The starting design is a 93-residue minibinder that lays its N-terminal loop, first helix and third helix against a bacterial N-acetyltransferase family protein. Every pose and outcome here comes from a structure prediction model, and none from an experiment.

Target: MPYNIRRAEDTDAPAVARVFNHFVRTGFAAFPSQEVDDSFLDRLRGIAGRFPMHVIESPEGTVVGFAVIRPHHYADTLSRTADATIFILPEHTRQGLGGRILKQLETDARAHAVDTLLGCASSRNEQSIAFQKAHGFVECGRFQRVGHKFNQDFDLVWLQKFL

Starting design: MEPYSPNYLAYPYLYGEISAEEAFSLIRKIVAKNPDVKEAVEELKELKKRLKKNREGTKKDFVGGGGSEEEFDERFDYFMVELDKLIKEVEKR

Modelled complex:
Amino acid sequence: MPYNIRRAEDTDAPAVARVFNHFVRTGFAAFPSQEVDDSFLDRLRGIAGRFPMHVIESPEGTVVGFAVIRPHHYADTLSRTADATIFILPEHTRQGLGGRILKQLETDARAHAVDTLLGCASSRNEQSIAFQKAHGFVECGRFQRVGHKFNQDFDLVWLQKFL
Amino acid sequence: MEPYSPNYLAYPYLYGEISAEEAFSLIRKIVAKNPDVKEAVEELKELKKRLKKNREGTKKDFVGGGGSEEEFDERFDYFMVELDKLIKEVEKR
Repeated sequence: MPYNIRRAEDTDAPAVARVFNHFVRTGFAAFPSQEVDDSFLDRLRGIAGRFPMHVIESPEGTVVGFAVIRPHHYADTLSRTADATIFILPEHTRQGLGGRILKQLETDARAHAVDTLLGCASSRNEQSIAFQKAHGFVECGRFQRVGHKFNQDFDLVWLQKFL
Repeated sequence: MEPYSPNYLAYPYLYGEISAEEAFSLIRKIVAKNPDVKEAVEELKELKKRLKKNREGTKKDFVGGGGSEEEFDERFDYFMVELDKLIKEVEKR
């Protein structure tokens, strides 16, 4: 059975928290230093506004990733722009899933009059930066040495894609 | 098609980024765009239910960002009072 990209459901709450918390504990993809609880799915769907949230199911039926876009800013003059969030467990990233879920997020964006996506990554998350550039994002800003995790400094790298 | 929802706009207030006046001004604008009164009321009631369900997680985020528990509780309780007023207002349309 193939990987499945589907709408998130309330019962996915523990799995979404588990996926995010892997990245909280390891690497530079997630910025919080403290793990989230099972309310994380619903809180993330809340800040997504009208945009749907998606999960990625493995062939075995396990949630191994999630993705959503959220309005960039509450000011209506910025409503054309949304921030993209994609997390896929490392064991599952070599399956083209990132490109597939990004296409879904671009469809979601267009359905809601969004024509610009922003991505944000730690400078130490080279895989994410490379992924975004490979899919048409261009670096548009860099906040030097504003992050600190695991006793290491990092920049925040902002990338943008016009749809 | 507006990308915003009342649920989205609650969080800038709860995290201290905007005032209650600003948050409810934006929420009222979204609600006013929906001509279906029943749907608008149900969306606001669902917001209330979801905020209650997620209160502890949201409070943890606020405190993790440097806020106090007392400040969060005051912001949350105030929002819930004003949300109840808005629901009653929309029900009267």

The binder's Tyr4 and Tyr8 rest against the target's Pro71 and Tyr74, while its Pro3 and Tyr8 form backbone hydrogen bonds with target Arg50 and Gly46, respectively. On helix 3, binder Glu43, Arg50 and Asp61 make salt bridges with target Arg50, Asp42 and Arg43, in that order. All mutations are in the binder, and each step is compared with the current lead, initially this design.

What happens with Met1 to Gln and Asn7 to Ala?

Prediction: The variant ranks far higher and becomes the current lead. Met1 packs on target Ala111 and His112, whereas Gln1 only grazes that area; Ala7 keeps the contact with target Gly46. Binder Tyr8 gains a hydrogen bond to the target's Tyr74 backbone, and binder Arg50 and Lys53 gain salt bridges to target Asp10 and Asp42, respectively. Alanine may suit the helix better, but neither mutation is tested alone.

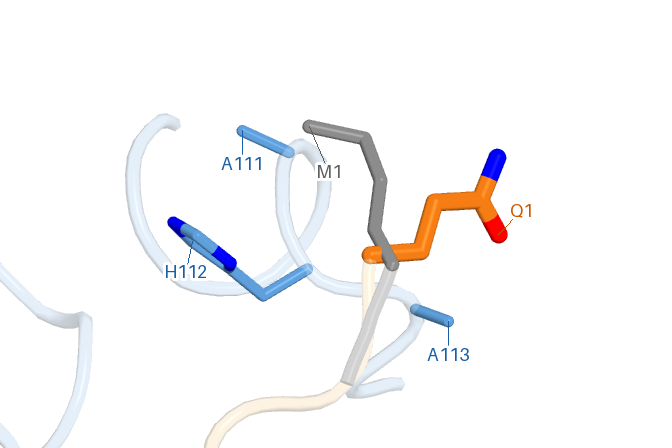
Met1 to Gln near target Ala111, His112 and Ala113, with the old side chain gray, the new one orange and target residues blue. These views use one predicted model apiece and draw its polar contacts as dashes; the text goes by what most predictions agree on, which may be fewer bonds.

How does Ser68 to Thr compare?

Prediction: It ranks about level, and the lead stands. Neither side chain at this loop position touches the target consistently, so the extra methyl group probably has little to affect.

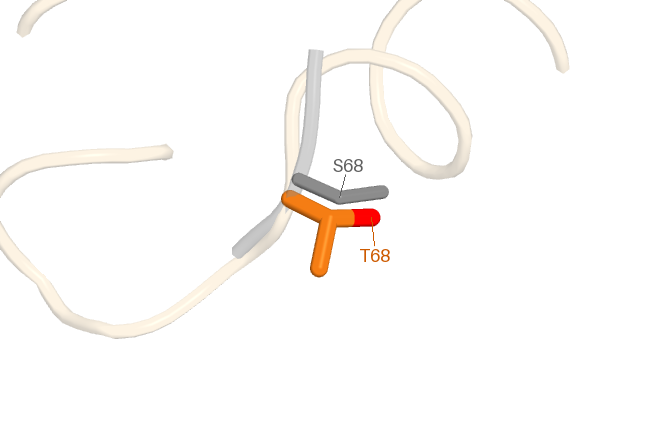
Ser68 to Thr, with no target residue near enough to draw.

What about Tyr11 to Asp, Ile18 to Lys, Ile30 to Phe and Glu43 to Lys?

Prediction: This combination is far inferior by the score, and the model cannot place it reliably. In the lead, Tyr11 covers target Arg43, Gly46 and Ile47, Ile18 meets target Tyr74, and Ile30 brushes target Arg50. Charges replace two packing side chains, and Lys43 puts a positive charge where glutamate pairs with target Arg50. Any of these could contribute.

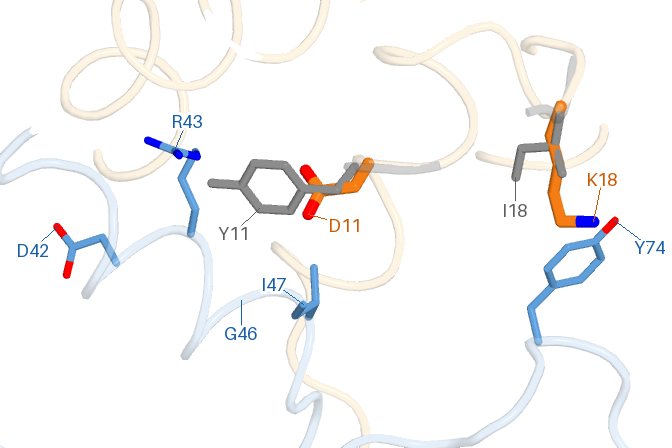
Tyr11 to Asp and Ile18 to Lys, overlaid on the lead's pose, with target Asp42, Arg43, Gly46, Ile47 and Tyr74.

Where do Glu2 to Gln and Glu43 to Arg leave the design?

Prediction: It ranks far lower, with no dependable pose. Glu2 only skims target Arg50 and His112, so the likelier cause is Arg43, which would turn the salt bridge with target Arg50 into repulsion. The pair does not isolate that effect.

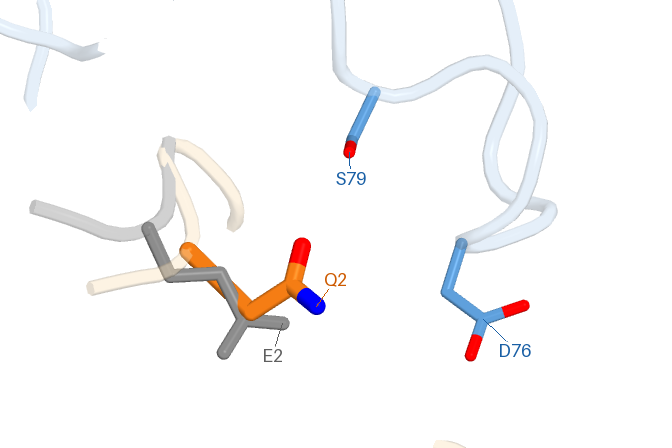
Glu2 to Gln, with target Asp76 and Ser79.

What does Tyr8 to Arg do?

Prediction: This mutation alone ranks far lower and leaves the pose uncertain. Tyr8, in helix 1, packs among target Ile47, Pro71, His73 and Tyr74 and hydrogen-bonds to the backbone of Pro71 and Tyr74. A flexible, charged arginine seems a poor substitute for a flat ring tipped with a hydroxyl.

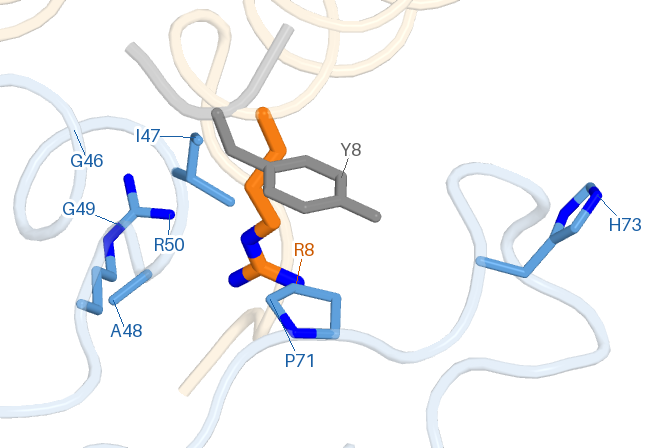
Tyr8 to Arg beside target Gly46 through Arg50, Pro71 and His73.

How do Tyr4 to Ala, Pro6 to Glu, Arg50 to Leu and Asp61 to Val fare?

Prediction: They rank far lower, and no trustworthy pose emerges. Pro6 has little contact, but alanine removes the ring lying on target Pro71, Tyr74 and Ser79. Leu50 and Val61 cannot form the salt bridges to target Asp10, Asp42 and Arg43. These losses cannot be weighed separately.

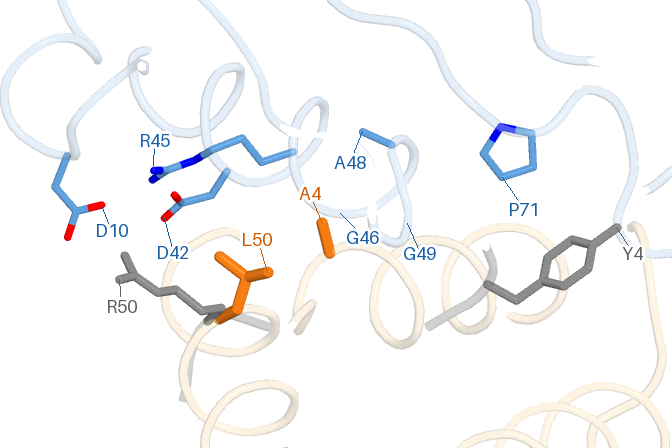
Tyr4 to Ala and Arg50 to Leu, overlaid on the lead's pose, with target residues including Asp10, Asp42 and Pro71.

What follows from Gln1 to Leu, Ser5 to Met, Tyr8 to Ser and Asn54 to Tyr?

Prediction: The variant is far inferior by the score and has no reliable placement. Gln1 is peripheral, while bulk is added where Ser5 meets target Gly49 and Arg50 and where Asn54 meets target Ser39 and Asp42. Losing the Tyr8 ring may be enough, given the result with arginine there.

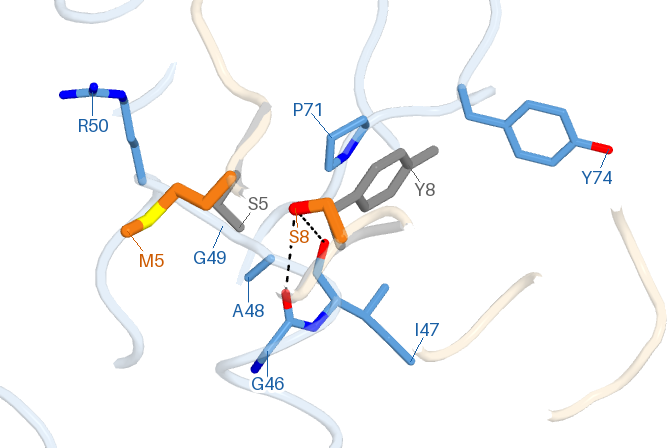
Tyr8 to Ser and Ser5 to Met, with target Gly46 through Arg50, Pro71 and Tyr74.

What is the effect of Pro12 to Val?

Prediction: It ranks far higher and takes over as the current lead. Pro12 has no consistent contact in the previous lead, and Val12 only brushes target Arg70. A Tyr8 hydrogen bond to target Pro71 and the Lys53 salt bridge even disappear, so contacts do not explain the gain. Valine restores the backbone NH that proline lacks, which may help helix 1.

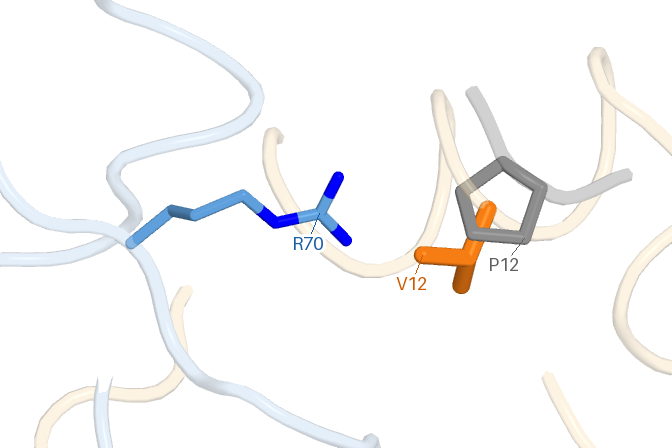
Pro12 to Val near target Arg70.

What about Glu2 to Ser, Leu9 to His, Ala40 to Val and Tyr78 to Glu?

Prediction: The set is superior by the score, and all four mutations carry into the new lead. Position 2 still skims target Arg50 and His112, position 9 still grazes target Tyr74, and positions 40 and 78 make no lasting contact. The contacts offer no explanation, and no single mutation can take credit.

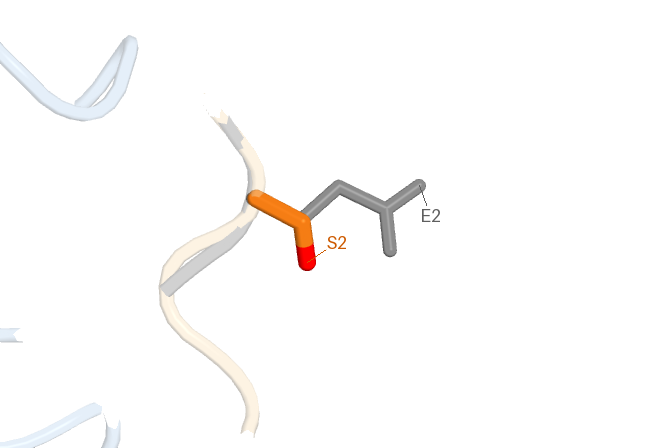
Glu2 to Ser, with no target residue within drawing range.

How does His9 to Trp compare?

Prediction: It ranks lower. Tryptophan packs on target Tyr74, which histidine hardly reaches, and binder Pro3 gains contact with target Pro71. However, Tyr4 loses its backbone hydrogen bond to target Arg50, and Ala7 leaves target Gly46. The larger ring may gain its contact by shifting its neighbors.

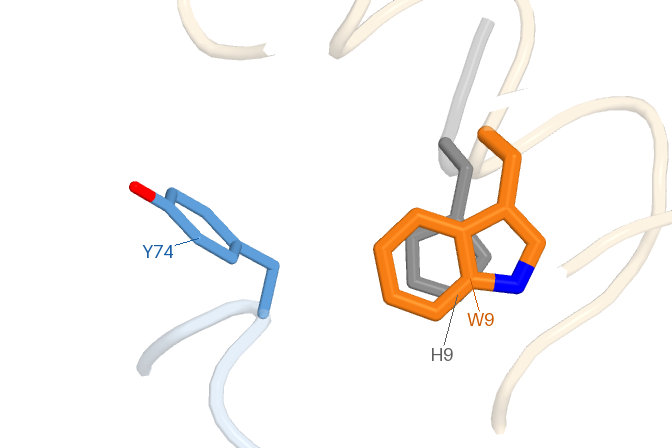
His9 to Trp beside target Tyr74.

What happens with Gln1 to Ile, Tyr4 to Gln, Ser5 to Glu and Ile18 to Trp?

Prediction: The design ranks far lower, without a credible pose. Gln1 has little contact to lose, but glutamine lacks the Tyr4 ring and is unlikely to reach the target's His73 and Ala75 backbone as tyrosine does. Glu5 and Trp18 also add bulk against target Gly49 and Tyr74, respectively. The cause may be shared.

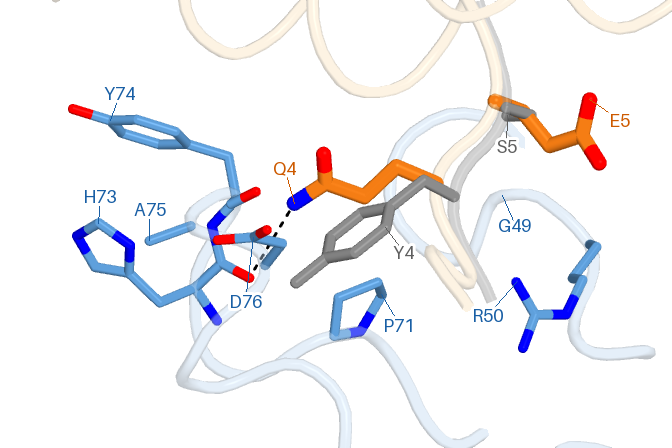
Tyr4 to Gln and Ser5 to Glu, with target Gly49, Arg50, Pro71 and His73 through Asp76.

What does Ser5 to Gln do by itself?

Prediction: It is inferior by the score. Gln5 still lies on target Gly49 and Arg50, and binder Ser2 gains a backbone hydrogen bond to that arginine, but binder Glu43 loses its salt bridge to it. A longer side chain may crowd this spot.

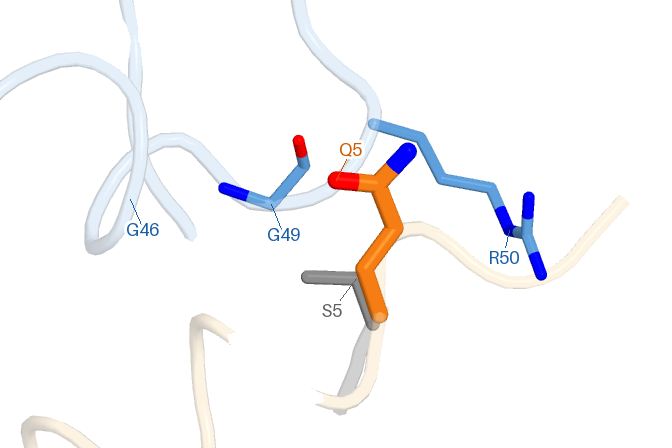
Ser5 to Gln near target Gly46, Gly49 and Arg50.

And Ser5 to Lys with Lys60 to Glu?

Prediction: The pair ranks far lower. Lys5 keeps the serine's contacts but brings a positive charge beside target Arg50, and the Glu43 salt bridge is again lost. On helix 3, Lys60 hydrogen-bonds to the backbone of target Glu35, whereas Glu60 sits near the negative Asp37 of the target. Both like-charge encounters plausibly hurt.

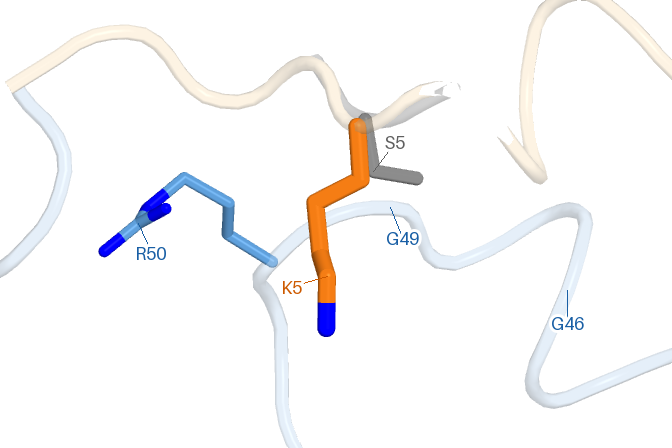
Ser5 to Lys near target Gly46, Gly49 and Arg50.

How do Pro3 to Val and Ser5 to His fare?

Prediction: They rank lower. Val3 keeps the backbone bond to target Arg50 and the packing on Phe51, and adds Pro71. His5 keeps the serine's partners. Target Tyr74 gains binder Leu26 but loses Val12, which packs on it in the current lead. The contacts give no clear cause, though position 5 has again grown.

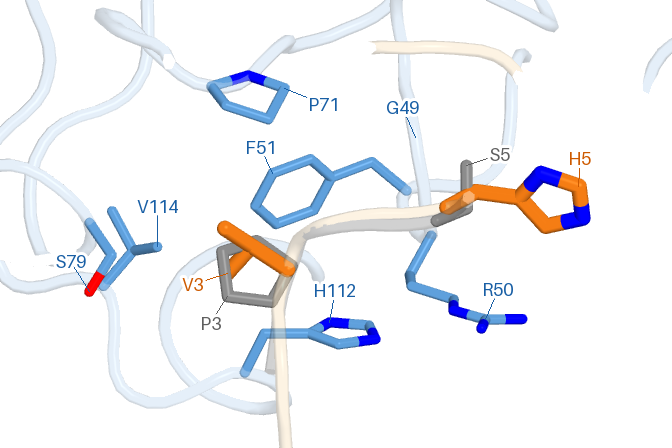
Pro3 to Val and Ser5 to His, with target residues including Gly49, Arg50, Phe51 and Pro71.

What comes of Tyr8 to Trp, Glu43 to Gln, Arg50 to Met and Asp61 to Tyr?

Prediction: The result is far inferior by the score. Trp8 touches more of the target, but hydrogen-bonds to the Ile47 backbone instead of Tyr74. The other mutations erase salt bridges to target Arg50, Asp10, Asp42 and Arg43, while binder Lys53 regains one to Asp42. The lost charge pairs may matter most, so tryptophan cannot be judged alone.

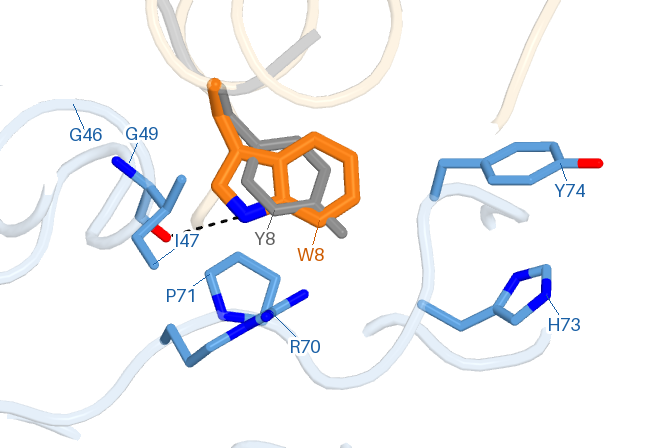
Tyr8 to Trp among target residues including Ile47, Pro71, His73 and Tyr74.

What about Tyr4 to Lys and Ser5 to Asn?

Prediction: This variant ranks far lower. Lys4 loses the tyrosine's packing and hydrogen bonds and only grazes target Arg50, while Asn5 hardly touches target Gly49 and Arg50. The Pro3 backbone bond and Glu43 salt bridge also vanish, suggesting that the loop loses its seat without the ring.

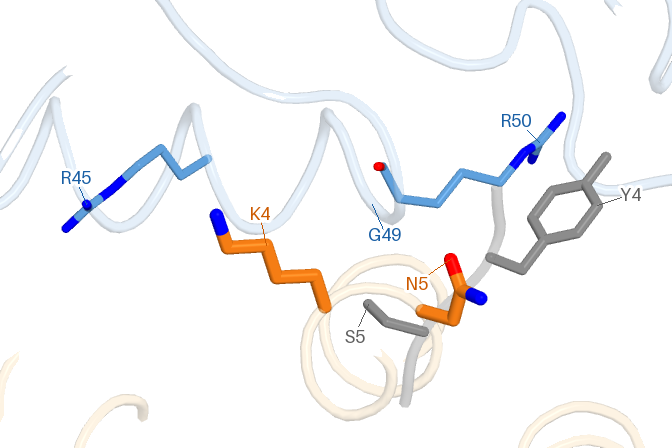
Tyr4 to Lys and Ser5 to Asn, with the lead overlaid on the new pose, near target Arg45, Gly49 and Arg50.

How does Tyr15 to Glu compare?

Prediction: It is roughly tied by the score and is not kept. Tyr15 just reaches target Arg43, and Glu15 just reaches Ile47 and Arg70. Binder Asn54 gains a hydrogen bond to target Asp42 and Thr58 meets target Arg43, without evident benefit. Unlike Tyr8, this tyrosine appears dispensable.

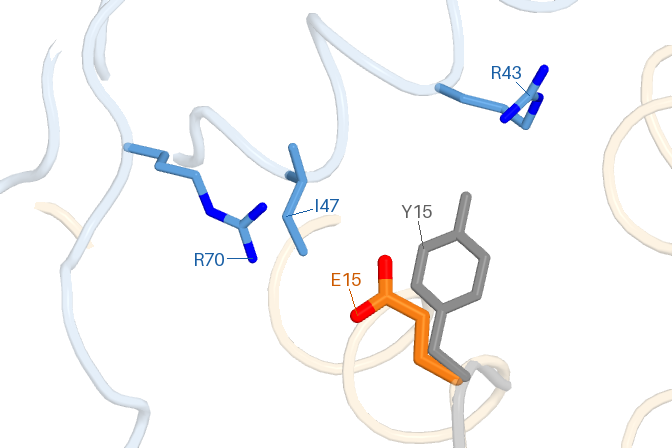
Tyr15 to Glu near target Arg43, Ile47 and Arg70.

The best design overall carries Gln1, Ser2, Ala7, His9, Val12, Val40 and Glu78. It ranks far higher than the start, with a confidently predicted interface.

Final design: QSPYSPAYHAYVYLYGEISAEEAFSLIRKIVAKNPDVKEVVEELKELKKRLKKNREGTKKDFVGGGGSEEEFDERFDEFMVELDKLIKEVEKR

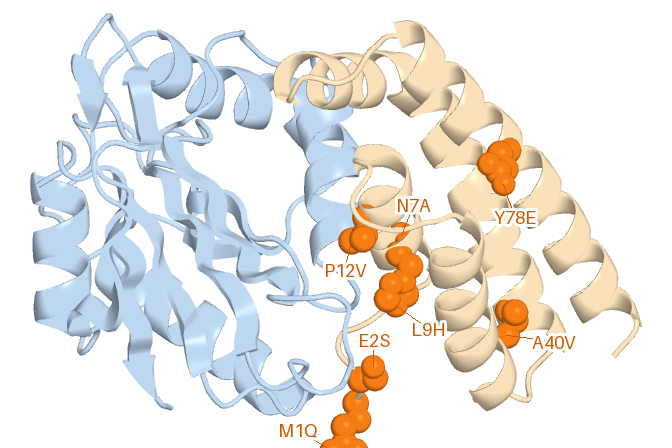
The final complex, with the target pale blue, the binder pale orange and side chains that differ from the start as orange spheres.

Against this target, the predictions favor tyrosines at binder positions 4 and 8, packing on target Pro71 and Tyr74 and hydrogen-bonding to the nearby backbone. They favor a small serine at 5 and a loop whose backbone bonds to target Arg50. Valine is preferred to proline at 12, and joins Ile18 on target Tyr74, while Tyr11 covers target Arg43 and Gly46.

On helix 3, the predictions favor matched charges, though the evidence comes from combined mutations: Glu43 for target Arg50, Arg50 for target Asp10 and Asp42, Asp61 for target Arg43, and Lys60 near the target's Glu35 backbone. They disfavor reversing or removing those charges, replacing Tyr4 or Tyr8, enlarging position 5, and placing tryptophan at 9.